# Mutating a nanobody against ribonuclease VapC

The target is ribonuclease VapC from Actinomycetota.

Target sequence: MIVVDASAAVHLALRDALPRLGPHDAVAPSLLWSETTSAIRHLAWRGDLEQELAERTVRALAEAPIRREPPSSLSLDALRVAARLGWVRTYDAEYLALAERLEVPLLTLDARLSRTARELVGLVPPDSI

Starting nanobody, numbered sequentially along its chain: EVQLQESGGGLVQAGGSLRLSCAASGSLSDFLLVGWYRQAPGKQREVVAVIFNFGMINYVDSVKGRFTISRDNAKNTVYLQMNSLKPEDTAVYYCNVLRFPNVPVGEWGKGTLVTVSS

Computed backbone of the complex, before any changes:
Amino acid sequence: MIVVDASAAVHLALRDALPRLGPHDAVAPSLLWSETTSAIRHLAWRGDLEQELAERTVRALAEAPIRREPPSSLSLDALRVAARLGWVRTYDAEYLALAERLEVPLLTLDARLSRTARELVGLVPPDSI
Amino acid sequence: EVQLQESGGGLVQAGGSLRLSCAASGSLSDFLLVGWYRQAPGKQREVVAVIFNFGMINYVDSVKGRFTISRDNAKNTVYLQMNSLKPEDTAVYYCNVLRFPNVPVGEWGKGTLVTVSS
């Protein structure tokens, strides 16, 4: 079981590689789908993706083998993680809080989040996917 | 944190060719994508070509078959080969980068002017 963040999810989606998550029992906070949609919109806004590809990418993420964790109990854990780390925002802290609760590693391509996450949870080697 | 320097622009006749270069002061491998963008006078900046860190390439329709984007990671340089240039390609050309996800767009450089005469 692994936790997947938005940076990894978007990267896999753009490569048509989301099915590779199936054997890993991937899980994410419900925030993942909002965050990935916003990132894809940003790419389309810049013109980096055509609209048709952006829409296909959002659909692929919706159908991806990633289990959605209900938000009801995660918000308090995320607040506590953010407080421990001195963070103003809780968005990245939701991924860390989920990985910490489940005692599983985090898959991320965000170098800043990777450095912080290594001190709290394990990291998934990128080449293991 | 990374600074980008565009070069290679100039005046060229329609049907001619130019090669633009974008030199980076730091590693380009840390970004999701690197791209070329252009802005004609009085117009909004538009995408020309992008190359993703995993190798996917995307072009705006108006330049497909005429322009080629490439990168040299060892030199931290991105190129735009522009062939069969048209007066409509006249613009200031910029390179830029994007990080994952929802990170603010990096600062735009001064660009390099391309003028295509008929």

Nothing here is measured; every structure and outcome is a computed prediction.

## Step 1: F54V

The binder's Phe54, in CDR2, rests against target His11, Leu14 and Arg15. Once F54V is introduced, the predicted interaction weakens sharply, so the starting design remains the current lead. No reliable pose emerges. Valine is probably too short to cover the patch the ring spans.

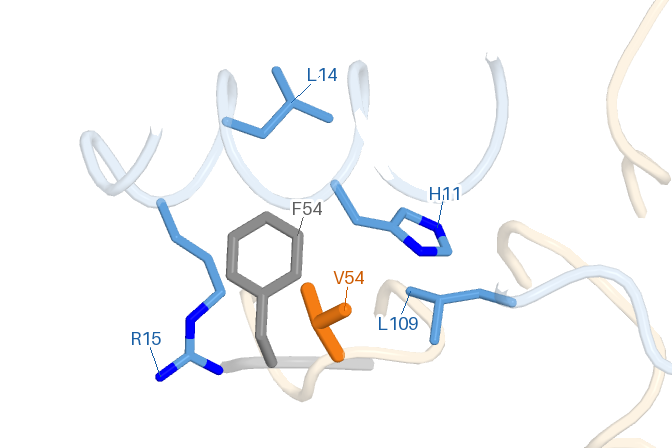
F54V near target His11, Leu14 and Arg15, with the old side chain gray, the new one orange and target residues blue. Throughout, dashed lines are the polar contacts of just the one model drawn; some don't hold up in repeat predictions, and the text doesn't count them.

## Step 2: F54Y+N102M+V103Y

Phe54 changes along with CDR3's Asn102, which grazes target Glu35, Ser38, Ala39 and His42, and Val103, which grazes His42. The combination is expected to weaken binding greatly and is dropped. The binder cannot be placed with confidence. An added hydroxyl at 54 or extra bulk in CDR3 could be responsible.

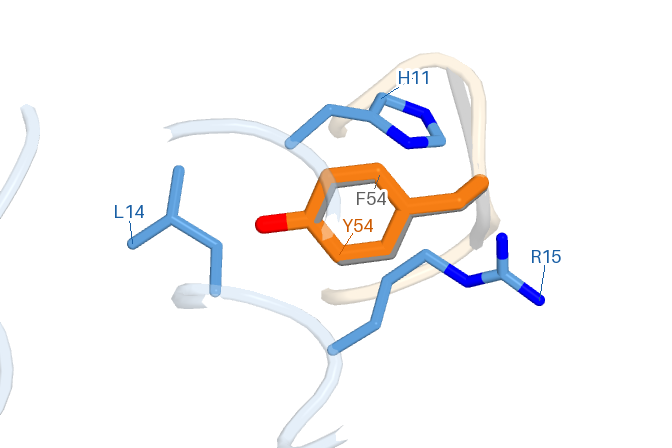
F54Y laid onto the earlier pose, beside target His11, Leu14 and Arg15.

## Step 3: N58G+Y59L+N96I

In CDR2, Asn58 hydrogen-bonds to the backbone of target Asp48, while Tyr59 makes no lasting contact. CDR3's Asn96 brushes target Arg46. When modelled, these mutations hurt binding badly, and the current lead stands. The pose is uncertain; the missing Asn58 amide or a more flexible CDR2 may contribute.

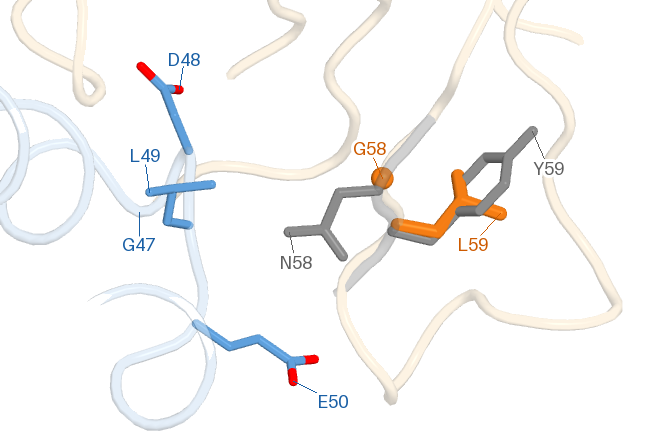
N58G and Y59L laid onto the earlier pose, with target Gly47, Asp48, Leu49 and Glu50.

## Step 4: F52I+N102L+V103I

CDR2's Phe52 lies against target Leu14, while binder Asn102 and Val103 skim the helix bearing target His42. For this set, the model expects binding to fall steeply, so it is discarded. No dependable complex results, and the loss of the ring cannot be separated from the CDR3 changes.

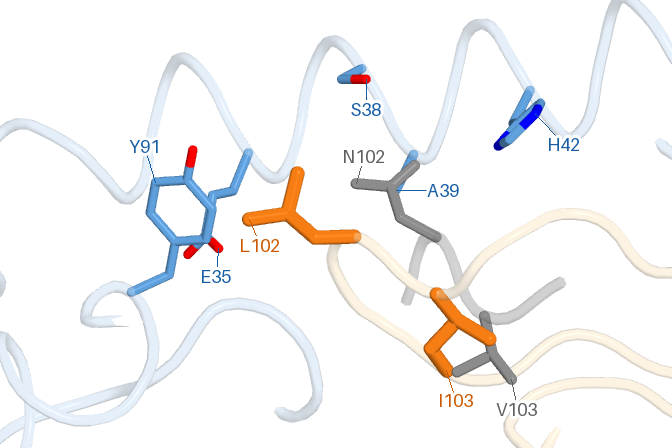
N102L and V103I near target Glu35, Ser38, Ala39 and His42.

## Step 5: F52L

Here the binder's Phe52, which contacts target Leu14, changes alone. Flagging F52L: predicted to be far looser than the current lead, and not kept. The model finds no convincing pose. Leucine is also hydrophobic, which suggests that the ring's size and flat shape matter here.

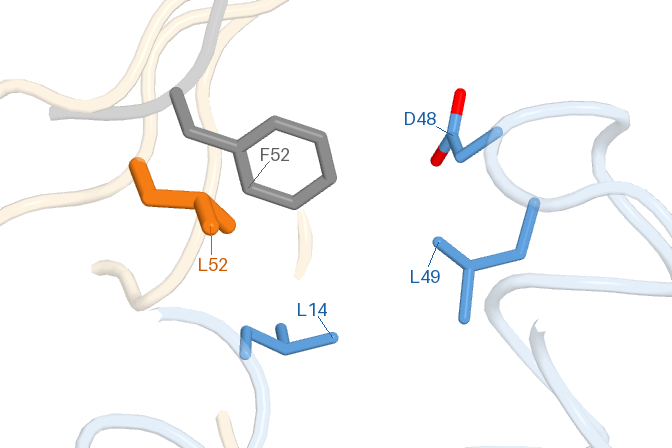
F52L beside target Leu14, Asp48 and Leu49.

## Step 6: L33P+F52L+N96P

CDR1's Leu33 sits against target Asp48, binder Phe52 meets target Leu14, and binder Asn96 lightly touches target Arg46. This variant's computed affinity sinks far below that of the current lead, which stays. Its placement is unresolved. F52L alone could account for that, though prolines may also distort the backbone.

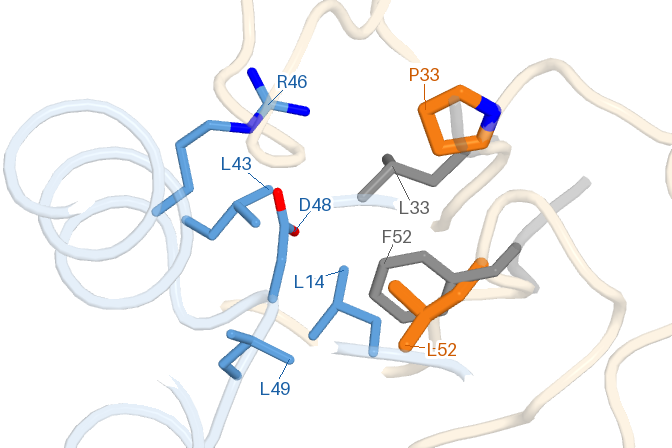
F52L and L33P laid onto the earlier pose, near target Leu14, Leu43 and Asp48.

## Step 7: F52Y+F54V+V105D

Binder Phe52 and Phe54 together cover the patch around target Leu14, and CDR3's Val105 grazes target His42 and Arg46. Once these mutations are introduced, the modelled interaction weakens severely, and none is retained. There is no trustworthy pose. F54V is damaging by itself, so little can be inferred about its companions.

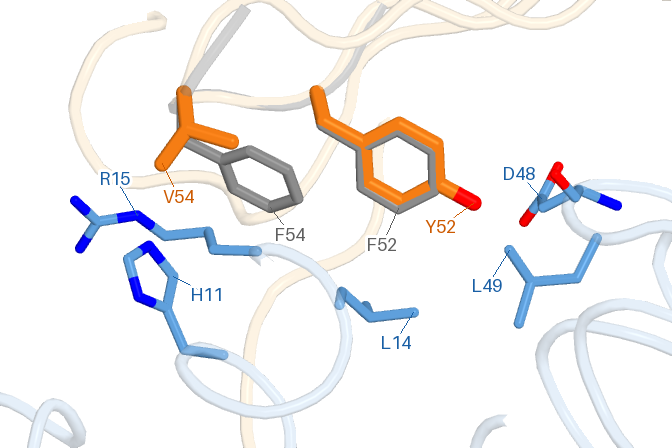
F54V and F52Y laid onto the earlier pose, with target His11, Leu14, Arg15 and Asp48.

## Step 8: L98E

CDR3's Leu98 nestles against target Leu43 and Arg46. L98E is expected to weaken binding, so leucine stays. Glu98 keeps the Leu43 contact, hydrogen-bonds to target His42 and forms a salt bridge with Arg46, but lies near the target's negative Asp48. Repulsion and the cost of stripping water from a carboxylate probably outweigh the new bonds.

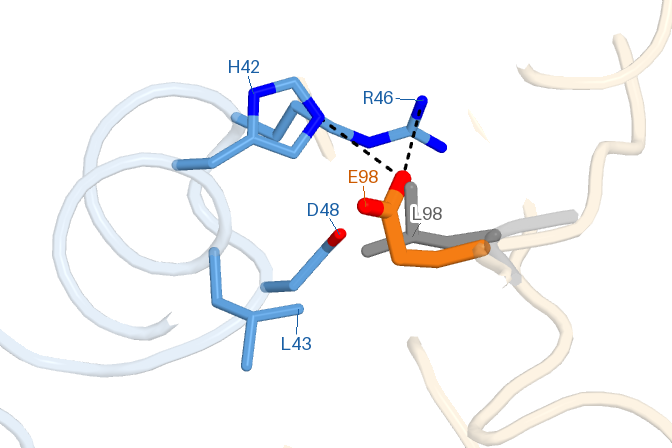
L98E among target His42, Leu43, Arg46 and Asp48.

## Step 9: P101E

CDR3's Pro101 leans on target Ala39. When evaluated, P101E helps predicted binding, and this variant becomes the current lead. Glu101 lies against target Asp110, close to a like charge, so the contacts do not explain the gain. Removing proline may let the loop settle differently.

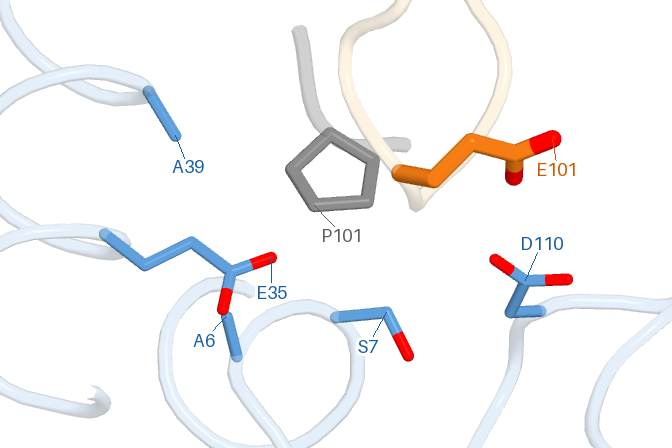
P101E near target Ser7, Ala39 and Asp110.

## Step 10: M56R+N58R+G106D

In the current lead, CDR2's Met56 contacts target Leu53, and binder Asn58 now only brushes target Gly47, Asp48 and Glu50. CDR3's Gly106 has no stable partner. For this trio, the model expects binding to rise, and all three are carried forward.

Arg56 hydrogen-bonds to the backbone of target Leu14. Arg58 bonds to the backbone of target Gly47 and forms a salt bridge with Glu50. Asp106 hydrogen-bonds to target His42 and pairs with Arg46. Elsewhere, binder Asn96 and Asn102 gain hydrogen bonds to target Arg46 and Asp5, respectively. Binder Leu32 and Phe52 lose some packing, and Glu101's charge no longer crowds target Asp110. Better charge matching plausibly drives the gain, though no mutation is isolated.

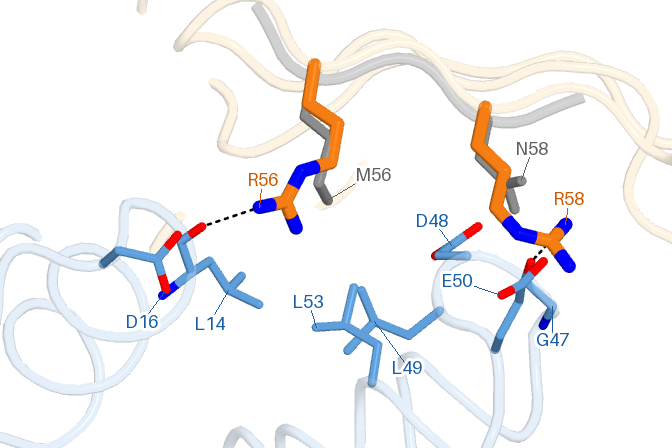
N58R and M56R with target Leu14, Gly47, Glu50 and Leu53.

## Step 11: L32F+N102G+P104L

CDR1's Leu32 now touches target Leu14, and CDR3's Pro104 touches target Ala39. Binder Asn102 hydrogen-bonds to target Asp5, Asp92 and the backbone of Ala6 and Ser7, while its own backbone bonds to target Asp110. Flagging L32F+N102G+P104L: predicted to be tighter than the current lead, which it replaces.

Phe32 spans target His11, Leu14 and Leu43, and Leu104 covers target Ala39, His42 and Leu43. Gly102 keeps only the backbone bond to Asp110. Binder Phe52 gains target Leu49, binder Phe100 trades target His11 and Leu109 for Ser7 and Val10, and binder Val50 eases off target Asp48. Broader hydrophobic packing may more than repay the lost hydrogen bonds, but the credit belongs to the set.

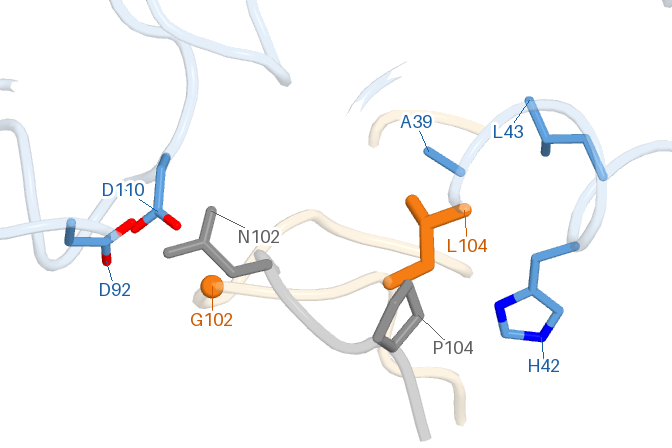
N102G and P104L, with the old binder laid onto the new pose, near target Ala39, His42, Leu43 and Asp110.

## Step 12: R56M+R58N+V103I

Binder Arg56 bonds to the backbone of target Leu14, binder Arg58 engages target Gly47 and Glu50, and binder Val103 has no consistent contact. This variant's predicted affinity stays about level with that of the current lead, which is kept.

Met56 grazes target Leu14, Leu49 and Leu53, Asn58 bonds to the backbone of target Asp48, and Ile103 finds no steady partner. Binder Asp61 comes near the like charge of target Glu50. The arginines appear dispensable in this setting, perhaps because their polar contacts compete with water.

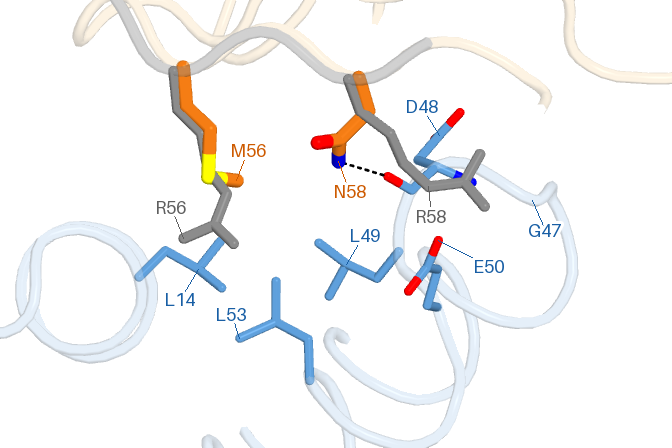
R58N and R56M beside target Leu14, Gly47, Asp48 and Glu50.

## Step 13: R56M+L98G+L104K

Arg56, bonded to target Leu14, changes with two CDR3 leucines: Leu98 against target Arg46, and Leu104 against target Ala39, His42 and Leu43. Once these mutations are introduced, the computed interaction weakens drastically, and the current lead stands. No credible pose is found. Since R56M is tolerated in step 12, a cavity at 98 or a charge in the packing at 104 is the likelier cause.

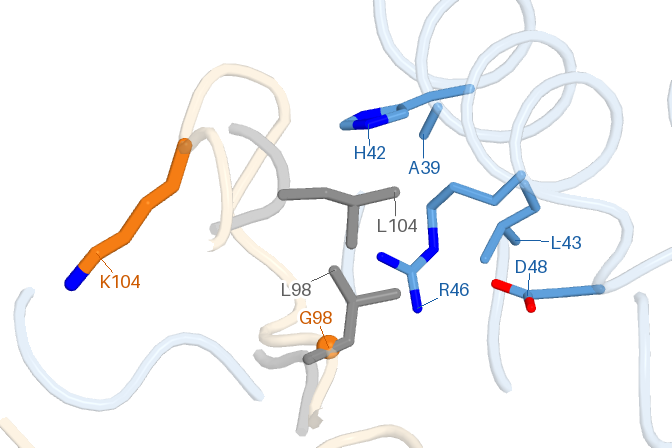
L104K and L98G laid onto the earlier pose, with target Ala39, His42, Leu43 and Arg46.

## Step 14: V50T+F54Q+F100G

CDR2's Val50 skims target Asp48, and binder Phe54 covers target His11, Leu14 and Arg15. CDR3's Phe100 presses against target Ser7, Val10, Ala39 and Asp110. These mutations are expected to weaken binding greatly and are set aside. The binding geometry becomes uncertain. Removing both rings probably sacrifices too much packing, though their separate costs are unknown.

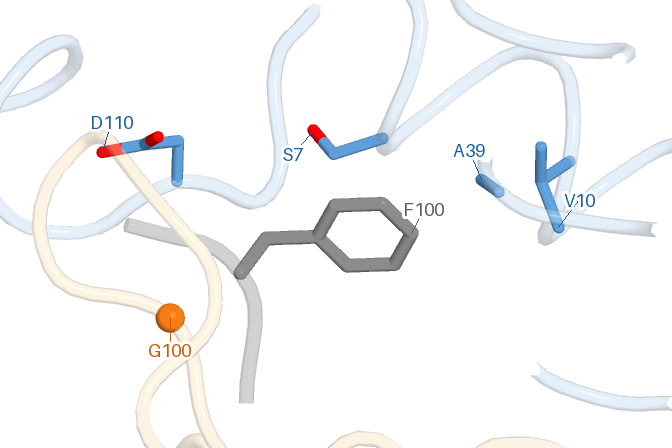
F100G laid onto the earlier pose, near target Ser7, Val10, Ala39 and Asp110.

## Step 15: R56F

The binder's Arg56, hydrogen-bonded to the backbone of target Leu14, changes alone. When modelled, R56F hurts binding, so arginine stays. Phe56 makes no sustained contact, although binder Phe32 gains target Val10 and binder Arg58 bonds to the backbone of target Asp48. The lost hydrogen bond seems an incomplete explanation, because Met56 also lacks it in step 12. A rigid ring may fit this spot less well than a flexible chain.

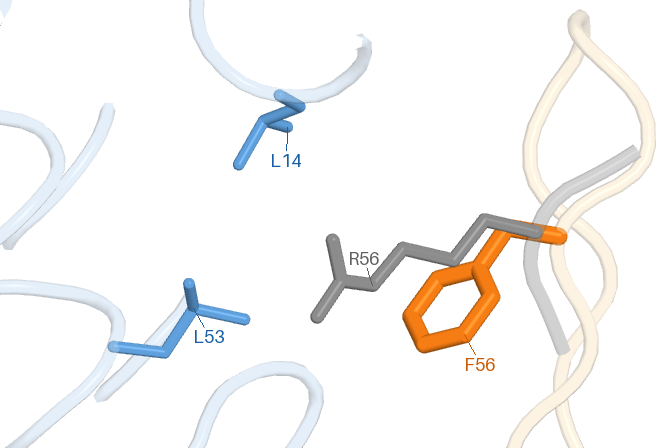
R56F with target Leu14 and Leu53.

## The resulting design

The best design comes from step 11 and carries L32F+M56R+N58R+P101E+N102G+P104L+D106, the last residue introduced by G106D. It is predicted to bind far better than the start, with a confidently modelled interface.

Final sequence: EVQLQESGGGLVQAGGSLRLSCAASGSLSDFFLVGWYRQAPGKQREVVAVIFNFGRIRYVDSVKGRFTISRDNAKNTVYLQMNSLKPEDTAVYYCNVLRFEGVLVDEWGKGTLVTVSS

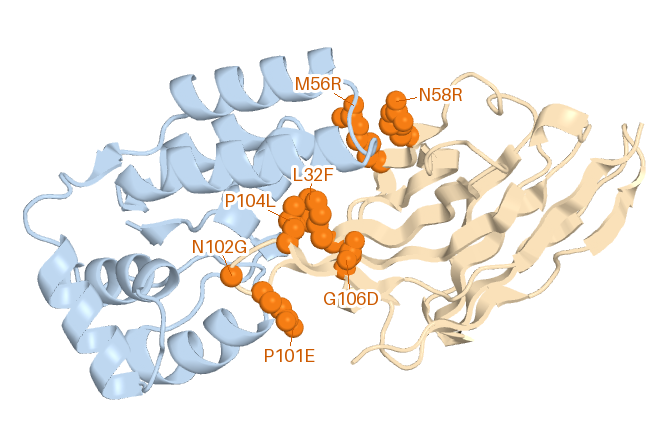
The whole final complex, with the target pale blue, the binder pale orange and side chains that differ from the start as orange spheres.

## What this target wants

The predictions favor aromatic packing around target His11 and Leu14, supplied by binder Phe32, Phe52 and Phe54, with single mutations supporting the latter two. In CDR3, they favor hydrophobic side chains on the target's helices: Leu98, Phe100 and Leu104.

Polar partners complete the modelled interface. Target Arg46 takes hydrogen bonds from the binder's framework Tyr37 and CDR3 Asn96, plus a salt bridge from binder Asp106. Binder Glu101, favored over proline, ultimately pairs with target Arg112. Binder positions 56 and 58 appear more forgiving, accepting either two arginines or methionine with asparagine.

The predictions argue against shrinking the binder's rings at 52 and 54 to aliphatic side chains, putting phenylalanine at 56, or placing an acid at 98 beside target Asp48, even when it gains a salt bridge.